Target, a bacterial GFA family protein: MTRAAQAVPSATCHCGSVRIRVRRAPRTVTRCNCSICRRYGALWAYYGASAVQIEAPKGGLSTYSWRRKVRAFFRCKRCGCITHYKYRKKWGSGSIAINATNFAPEVLEGVRVRELDGASTWTWKYST

Starting minibinder: GEEEEEEAEAILEARAYRQFVRMLRRSDPSARRAALRFVRQAPDDEKLEALYLAQMMLVDLENN

The two are predicted to dock like this:
């Protein structure tokens, strides 16, 4: 624990049941204003799926999708924390989005925040 | 350490870019313009992450 900078970066949900391990700490996170993202209050960090390991007990995650079920949003079934989303396989993306609010605050120090207008224009700017 | 990580990211970036291009070819013109603008604006040290997001953006714009 005292040498966290030397370990693979990881995050957990509030109750600890779900752990997220990433190849590298995020350099930028995205705050999207689209309907689902603003409700979750998420800060998304995007990775290739092979760069992320999601560890949870059997049945410890639940999902939300709607309409064509293109995206699957995951949360800890016990504490409700939104952990990640990914596209269902038939849409061909090998990408995954991690909700970086699950990292300890120290991991997010100095991380840039991209303010994305995902609700309409898909334009963006950094917060600062 | 970080130099090795950056070299691995360059390889992954090329792969992600090729996938992004394949997806662009299937996209509506408006989705294509939005995703291209997003990727073009990303700084070099964010390019890999931006390509993963842009791939998700294209799927979302086409299917949501």
């Amino acid at each position: 624990m005292t040498r966290a900078a030397q370990a693979v970066p990881s995050a957990t949900c509030h109750c600890g049941s779900v752990r997220i391990r990433v190849r590298r700490a995020p350099r930028t996170v995205t705050r999207c204003n689209c309907s689902i993202c603003r409700r979750y209050g998420a800060l998304w960090a995007y990775y290739g799926a092979s760069a992320v390991q999601i560890e949870a007990p059997k049945g410890g995650l639940s999902t939300y999708s709607w309409r064509r079920k293109v995206r699957a949003f995951f949360r800890c079934k016990r504490c409700g924390c939104i952990t990640h989303y990914k596209y269902r396989k038939k849409w061909g993306s090998g990408s995954i989005a991690i909700n970086a609010t699950n990292f300890a605050p120290e991991v997010l120090e100095g991380v840039r925040v991209r303010e994305l207008d995902g609700a309409s224009t898909w334009t963006w700017k950094y917060s600062t | 350490g970080e130099e090795e990580e950056e070299e691995a990211e360059a390889i992954l970036e090329a792969r992600a870019y090729r996938q992004f291009v394949r997806m662009l070819r299937r996209s509506d013109p408006s989705a294509r313009r939005a995703a291209l603008r997003f990727v073009r604006q990303a700084p070099d040290d964010e390019k890999l992450e931006a390509l993963y997001l842009a791939q998700m953006m294209l799927v979302d714009l086409e299917n949501n």

All structures and binding outcomes here are computed predictions, and none has been checked by experiment.

## Step 1: E9R

The E9R mutant is classed as reducing predicted affinity. Glu9, in the binder's helix 1, forms salt bridges with target Arg24 and Arg27. Arginine reverses that charge, probably turning attraction into repulsion in this sequence, though the variant cannot be placed reliably on the target. The starting design remains the parent sequence.

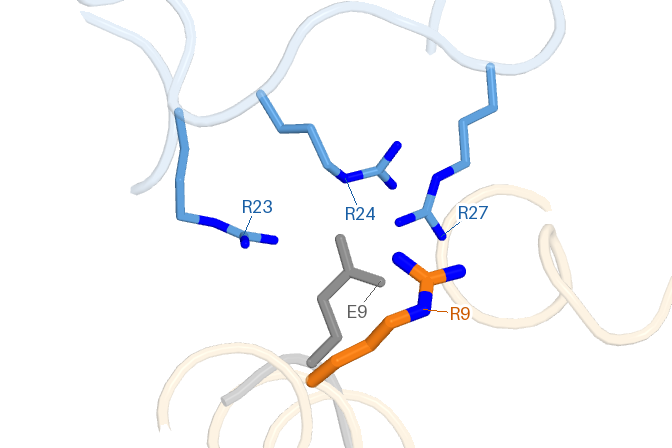
E9R laid onto the earlier design's pose, with the old side chain in gray, the new one in orange and target Arg23, Arg24 and Arg27 in blue. Dashes in these pictures mark polar contacts in a single prediction; only those that persist from model to model count as bonds in the text.

## Step 2: N63L

N63L is worth a look because it is predicted to impair binding. Near the end of helix 3, binder Asn63 hydrogen-bonds to target Arg68 and Trp91 and rests against Val70 and Trp91. A leucine side chain cannot make those hydrogen bonds, which may be why no dependable complex emerges. Asn63 stays.

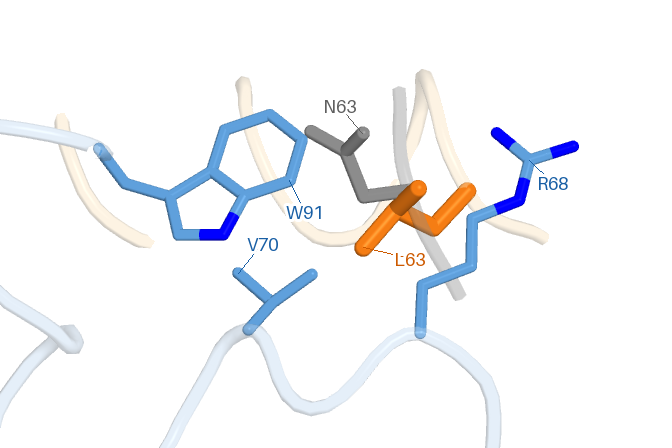
N63L beside target Arg68, Val70 and Trp91.

## Step 3: L48F

With L48F, computed binding worsens sharply. Leu48, in the binder's helix 3, has no consistent contact with the target, and the variant's placement is uncertain, so contacts do not explain the loss. The larger ring might disturb the binder's own helix packing. The swap is dropped.

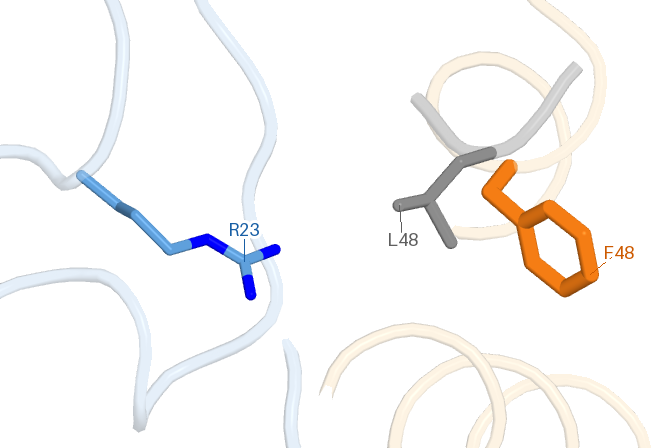
L48F shown with target Arg23.

## Step 4: E49I

The E49I variant is expected to bind far less tightly than the parent sequence. Binder Glu49, in helix 3, lies against target Tyr46 and forms a salt bridge with Arg114. Isoleucine offers a nonpolar surface but no charge, a likely handicap beside an arginine. The model finds no convincing fit, and Glu49 stays.

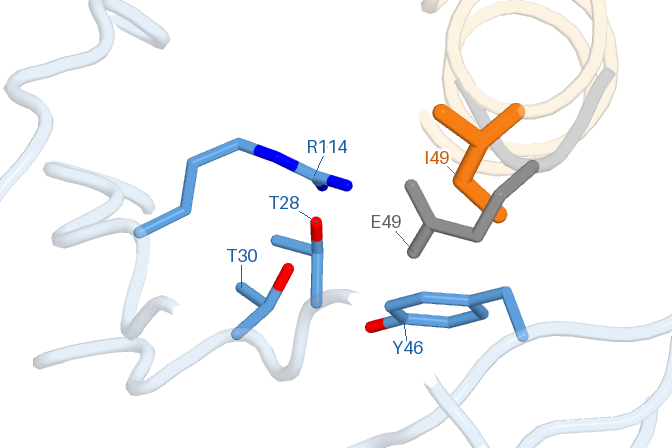
E49I among target Thr28, Thr30, Tyr46 and Arg114.

## Step 5: E49F

Modeling suggests that with E49F the binder loses much of its affinity. An aromatic ring could in principle stack on target Tyr46, but it cannot replace the salt bridge to Arg114, and again no reliable complex appears. Two differently shaped hydrophobic residues fare badly, suggesting that the carboxylate is what matters here. The parent sequence is unchanged.

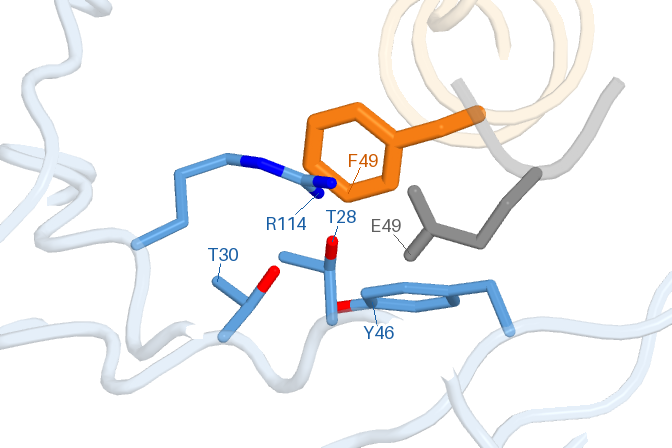
E49F among target Thr28, Thr30, Tyr46 and Arg114.

## Step 6: L12E and L53E

For L12E with L53E, predicted affinity goes up. In helix 1, binder Leu12 only grazes target Arg23, whereas Glu12 forms salt bridges with Arg23 and Arg24. In helix 3, Glu53 keeps the leucine's packing against target Thr30 and Tyr46, and adds contact with Trp124, hydrogen bonds to Thr30 and Trp124, and a salt bridge to Arg114.

Elsewhere, binder Glu49 pairs with target Arg27 and binder Met57 reaches Trp124, while the binder's Glu9, Asp45 and Glu46 lose polar links to target Arg24, Arg112 and Thr28, respectively. Both new acids plausibly suit this arginine-rich surface, but their effects cannot be separated. Both enter the parent sequence.

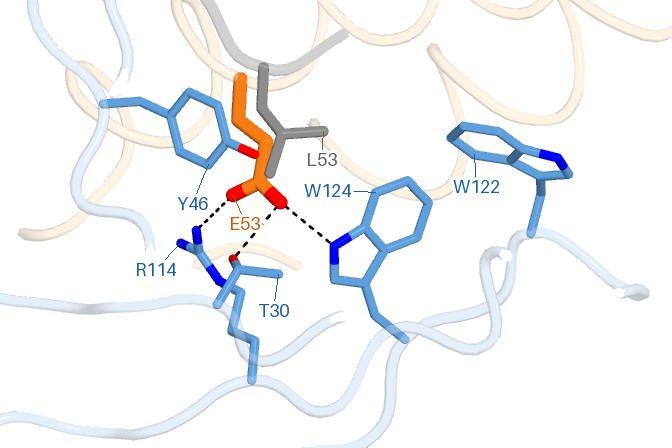
L53E with target Thr30, Tyr46, Arg114, Trp122 and Trp124.

## Step 7: Y52L and L61W

The double mutant carrying Y52L and L61W is classed as lowering predicted affinity. Both swaps sit in the binder's helix 3. Like Tyr52, Leu52 lies against target Tyr46, Tyr47, Gly48 and Ser95, and it also shows a backbone hydrogen bond to Ser95. Binder Trp61 meets target Trp122, just as Leu61 does. With the partners preserved, the contacts neither explain the loss nor assign it to one swap. Both are dropped.

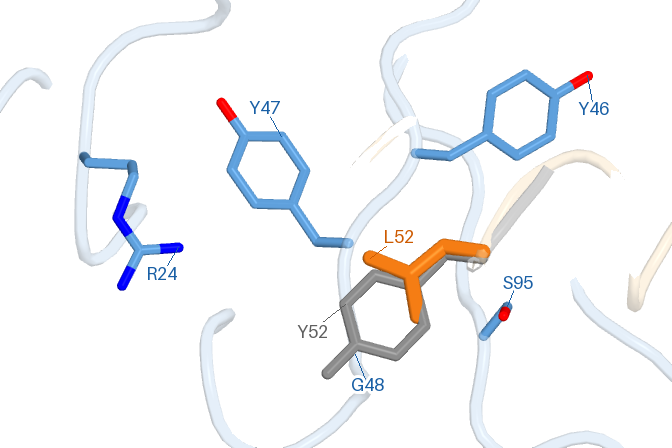
Y52L with target Arg24, Tyr46, Tyr47, Gly48 and Ser95.

## Step 8: A34I

A34I is worth a look because it is predicted to improve binding. Ala34, in the binder's helix 2, makes no lasting contact, but the longer isoleucine reaches target Trp122. Covering part of that indole with a nonpolar side chain probably accounts for the gain. Target Trp124 also changes partners, with binder Gln41 taking over packing and hydrogen bonding from Glu53. Ile34 is carried forward.

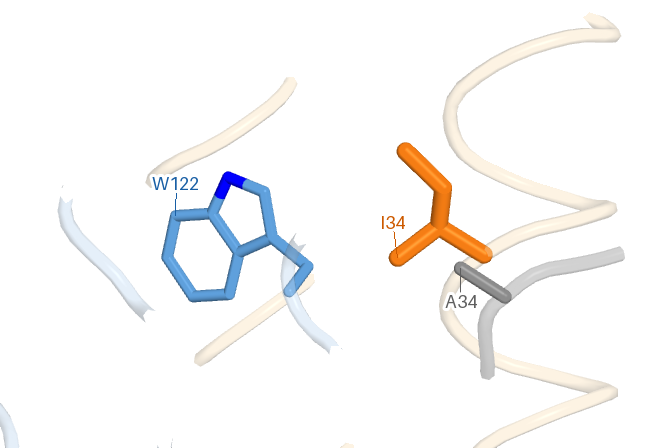
A34I next to target Trp122.

## Step 9: E53Q and M56P

When E53Q and M56P are made together, computed binding worsens greatly. Binder Met56, in helix 3, nestles among target Tyr46, Tyr85, Lys86, Tyr87, Ser95, Ile96 and Ala97, with a backbone hydrogen bond to Tyr87. Proline retains only the Tyr46 contact. Binder Gln53 loses the glutamate's hold on target Thr30, Tyr46 and Arg114, the binder shifts, and its Glu49 parts from target Arg27. Proline may distort the helix, and the missing charge may add to the damage. Neither swap is kept.

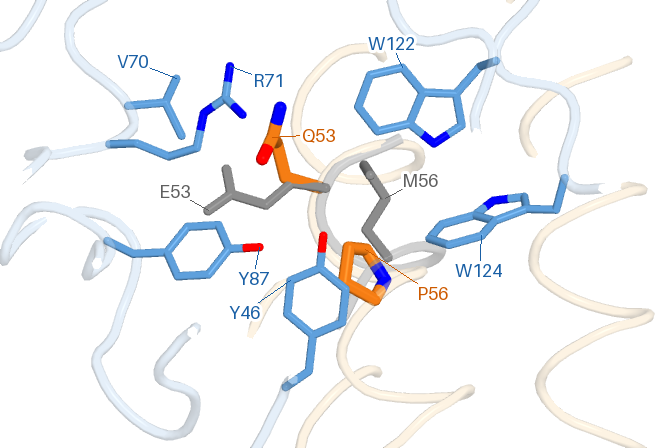
M56P and E53Q, with the old binder laid onto the new pose, near target Tyr46, Val70, Arg71, Tyr87, Trp122 and Trp124.

## Step 10: E12D, D45L and D60L

The variant with E12D, D45L and D60L is expected to bind much less tightly than the parent sequence. All three binder acids form salt bridges in the parent model: Glu12 with target Arg23 and Arg24, loop residue Asp45 with target Arg112, and Asp60 in helix 3 with target Arg71. Asp60 also hydrogen-bonds to target Tyr87. Shortening one acid and removing two may erode the charge match, but the variant has no trustworthy structure and no swap can be singled out. All are dropped.

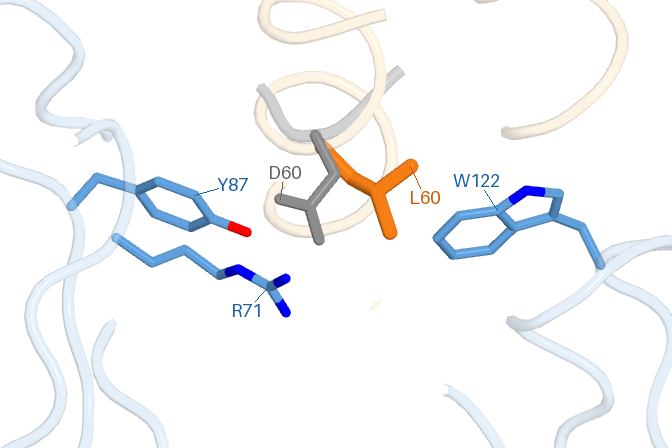
D60L laid onto the earlier design's pose, with target Arg71, Tyr87 and Trp122.

## Step 11: M23Y, M56E and D60E

Modeling suggests that with M23Y, M56E and D60E the binder suffers a large loss of affinity. Binder Met23, in helix 1, has no regular target partner, and D60E lengthens the acid facing target Arg71. M56E puts a charge into the largely nonpolar site lined by target Tyr46, Tyr85 and Tyr87. That is a plausible cause, but it is not tested alone and the variant's binding mode is unresolved. The parent sequence stands.

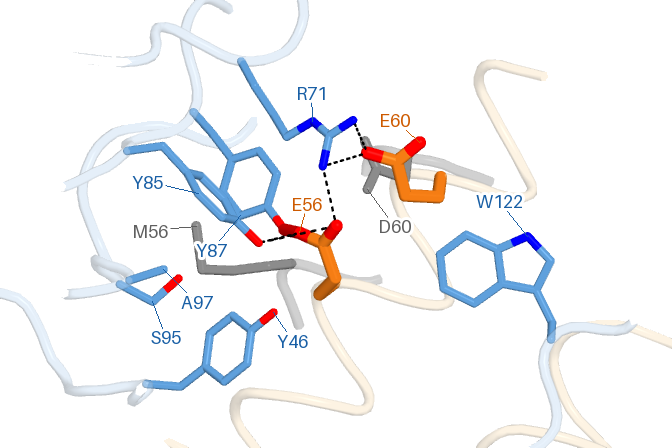
M56E and D60E with target Tyr46, Arg71, Tyr85, Tyr87, Ser95, Ala97 and Trp122.

## Step 12: Y52R and Q55I

For Y52R with Q55I, predicted affinity goes steeply down. In helix 3, binder Tyr52 covers target Tyr46, Tyr47, Gly48 and Ser95, while binder Gln55 hydrogen-bonds to Ser95. The variant has no well-defined placement. Trading a flat ring for a positive charge on an already basic surface may be costly, though the share due to Q55I is unknown. Both swaps are discarded.

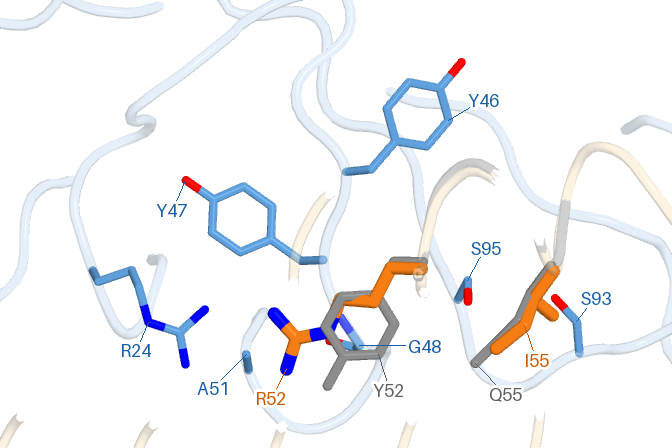
Y52R and Q55I laid onto the earlier design's pose, near target residues including Tyr46, Tyr47, Gly48, Ser93 and Ser95.

## Step 13: F38M

The F38M mutant is classed as strongly reducing predicted affinity. Binder Phe38, in helix 2, sits against target Arg114 and Trp124, and methionine keeps only Trp124. Binder Gln41 also loses its hydrogen bond and packing with that tryptophan, although binder Glu53 now touches it. The rigid ring seems to organize this patch in a way a flexible chain cannot. Phe38 stays.

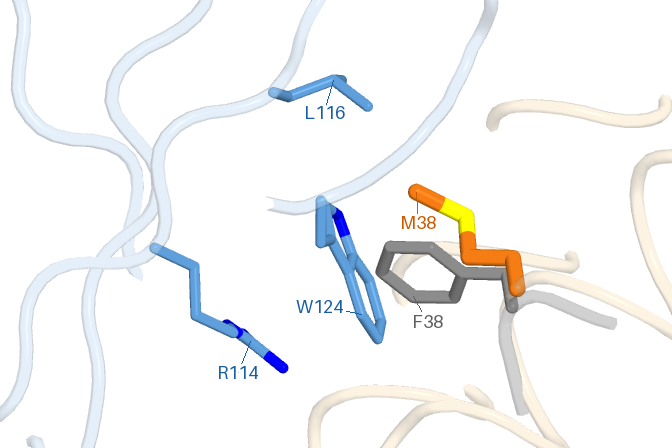
F38M with target Arg114, Leu116 and Trp124.

## Step 14: Q41I and D60E

The pairing of Q41I and D60E is worth a look because it is predicted to impair binding. In the binder's helix 2, Ile41 only brushes target Trp124, giving up the glutamine's hydrogen bond and packing. Binder Glu60 keeps the salt bridge to target Arg71 and the hydrogen bond to Tyr87, while its packing moves from Tyr87 to Trp122. The binder's Asp45 and Glu46 gain hydrogen bonds to target Arg27 and Thr28, respectively. The thinner Trp124 contact could explain the result, but the swaps are not separated. Neither is kept.

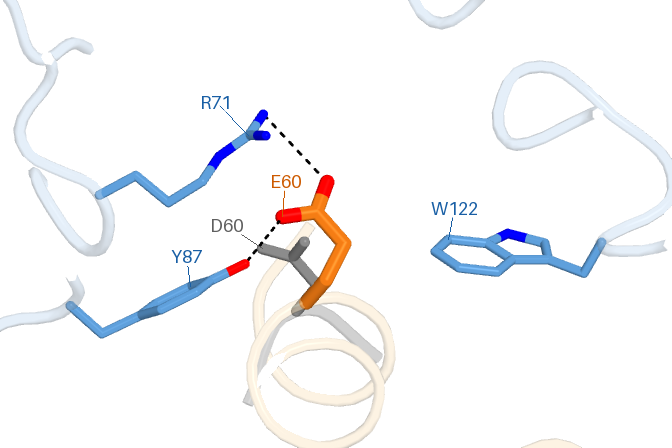
D60E with target Arg71, Tyr87 and Trp122.

## Step 15: E9R and D60H

When E9R and D60H are made together, computed binding improves. Binder Arg9 gives up the salt bridge to target Arg27 and leans on that residue instead, close to the like charges of Arg24 and Arg27. Binder His60 loses the polar links to target Arg71 and Tyr87 and settles against Tyr87 and Trp122. Elsewhere, binder Pro43 meets target Tyr126, binder Asp45 gains a backbone hydrogen bond to target Arg27, and binder Glu49 exchanges its Arg27 salt bridge for contact with target Thr28.

E9R alone is unfavorable in step 1, which hints that the histidine's aromatic contacts help. The parent sequence has changed since then, however, so neither swap can be credited. Both are carried forward.

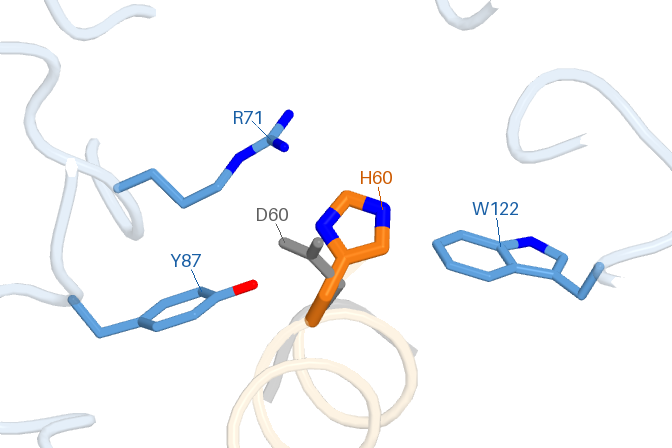
D60H with target Arg71, Tyr87 and Trp122.

## Step 16: Q19R

The Q19R variant is expected to bind about as well as the parent sequence. Binder Gln19, in helix 1, has no stable partner, and arginine only skims target Ser93. Binder Asn63 gains a hydrogen bond to target Arg68, while the binder's Pro43 and His60 slip off target Tyr126 and Tyr87, respectively. The position appears peripheral, and Gln19 stays.

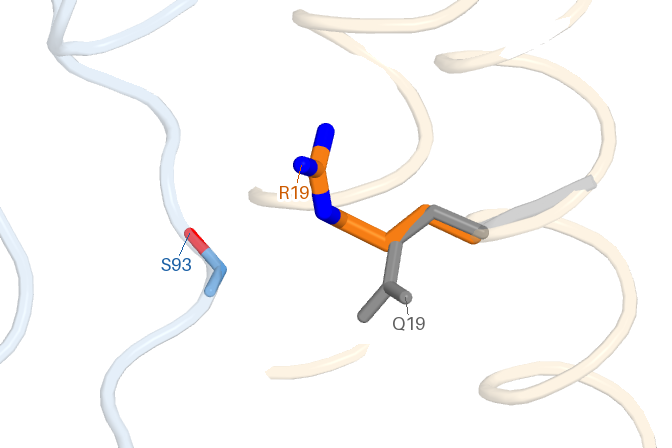
Q19R near target Ser93.

## Step 17: R9M, E46D and Q55V

Modeling suggests that with R9M, E46D and Q55V the binder gains affinity. Binder Met9 lies against target Arg24 and removes the meeting of like charges. In the loop before helix 3, Asp46 keeps the salt bridge to target Arg114 and the hydrogen bond to Tyr126. It adds a hydrogen bond to Thr28, and its salt bridge to Arg112 gives way to packing. Binder Val55 trades a hydrogen bond to target Ser95 for contact with Ser93.

In helix 2, binder Arg37 now hydrogen-bonds to the backbone of target Thr121, and binder Phe38 adds contact with target Leu116 and a backbone hydrogen bond to Trp124. The binder's Glu49 and His60 lose packing with target Thr28 and Tyr87, respectively. Relief of repulsion may contribute, but the gain belongs to the set, and all three swaps are kept.

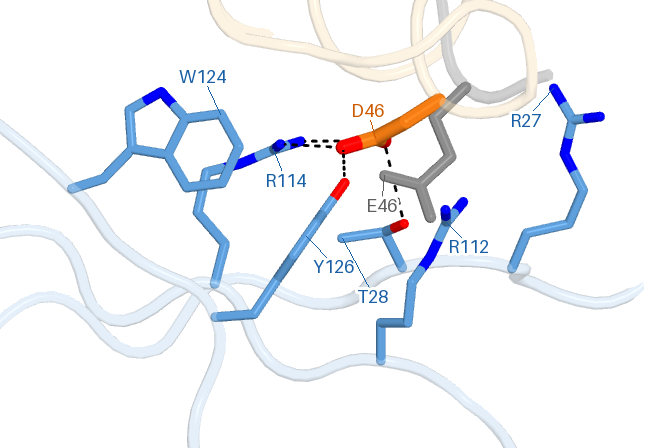
E46D with target Arg27, Thr28, Arg112, Arg114, Trp124 and Tyr126.

## The resulting design

The best design carries E9M, L12E, A34I, E46D, L53E, Q55V and D60H. It is predicted to bind far better than the start, and its interface is modeled with confidence.

Final sequence: GEEEEEEAMAIEEARAYRQFVRMLRRSDPSARRIALRFVRQAPDDDKLEALYEAVMMLVHLENN

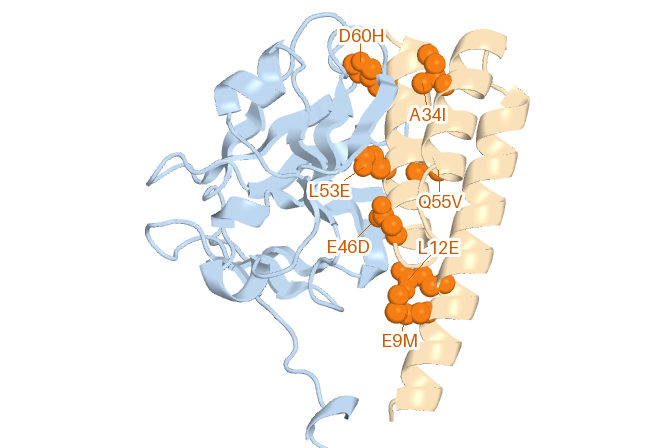
The whole final complex, with the target in pale blue, the binder in pale orange and the side chains that differ from the start as orange spheres.

## What this target wants from a binder

The predictions favor acids facing the target's arginines: binder Glu12 at Arg23 and Arg24, Glu49 at Arg27, Asp45 at Arg112, and Asp46 and Glu53 at Arg114. Not every salt bridge is needed, since the best design has methionine at position 9 and histidine at 60.

They also favor nonpolar and aromatic side chains over the target's rings. On binder helix 3, Tyr52, Met56 and Val59 cover the patch around target Tyr46, Tyr87 and Trp91. The binder's Ile34, Met57, His60 and Leu61 gather around target Trp122, and its Phe38 presents a ring to Arg114 and Trp124. The amides of binder Gln41 and Asn63 supply hydrogen bonds to target Trp124 and Trp91, respectively.

Single swaps argue against hydrophobic residues at binder position 49, methionine at 38, leucine at 63, phenylalanine at 48 and, at least in the starting sequence, arginine at 9. With less certainty, because these swaps come in groups, the predictions also disfavor proline or an acid at 56, replacing the ring at 52, and losing the amide at 41.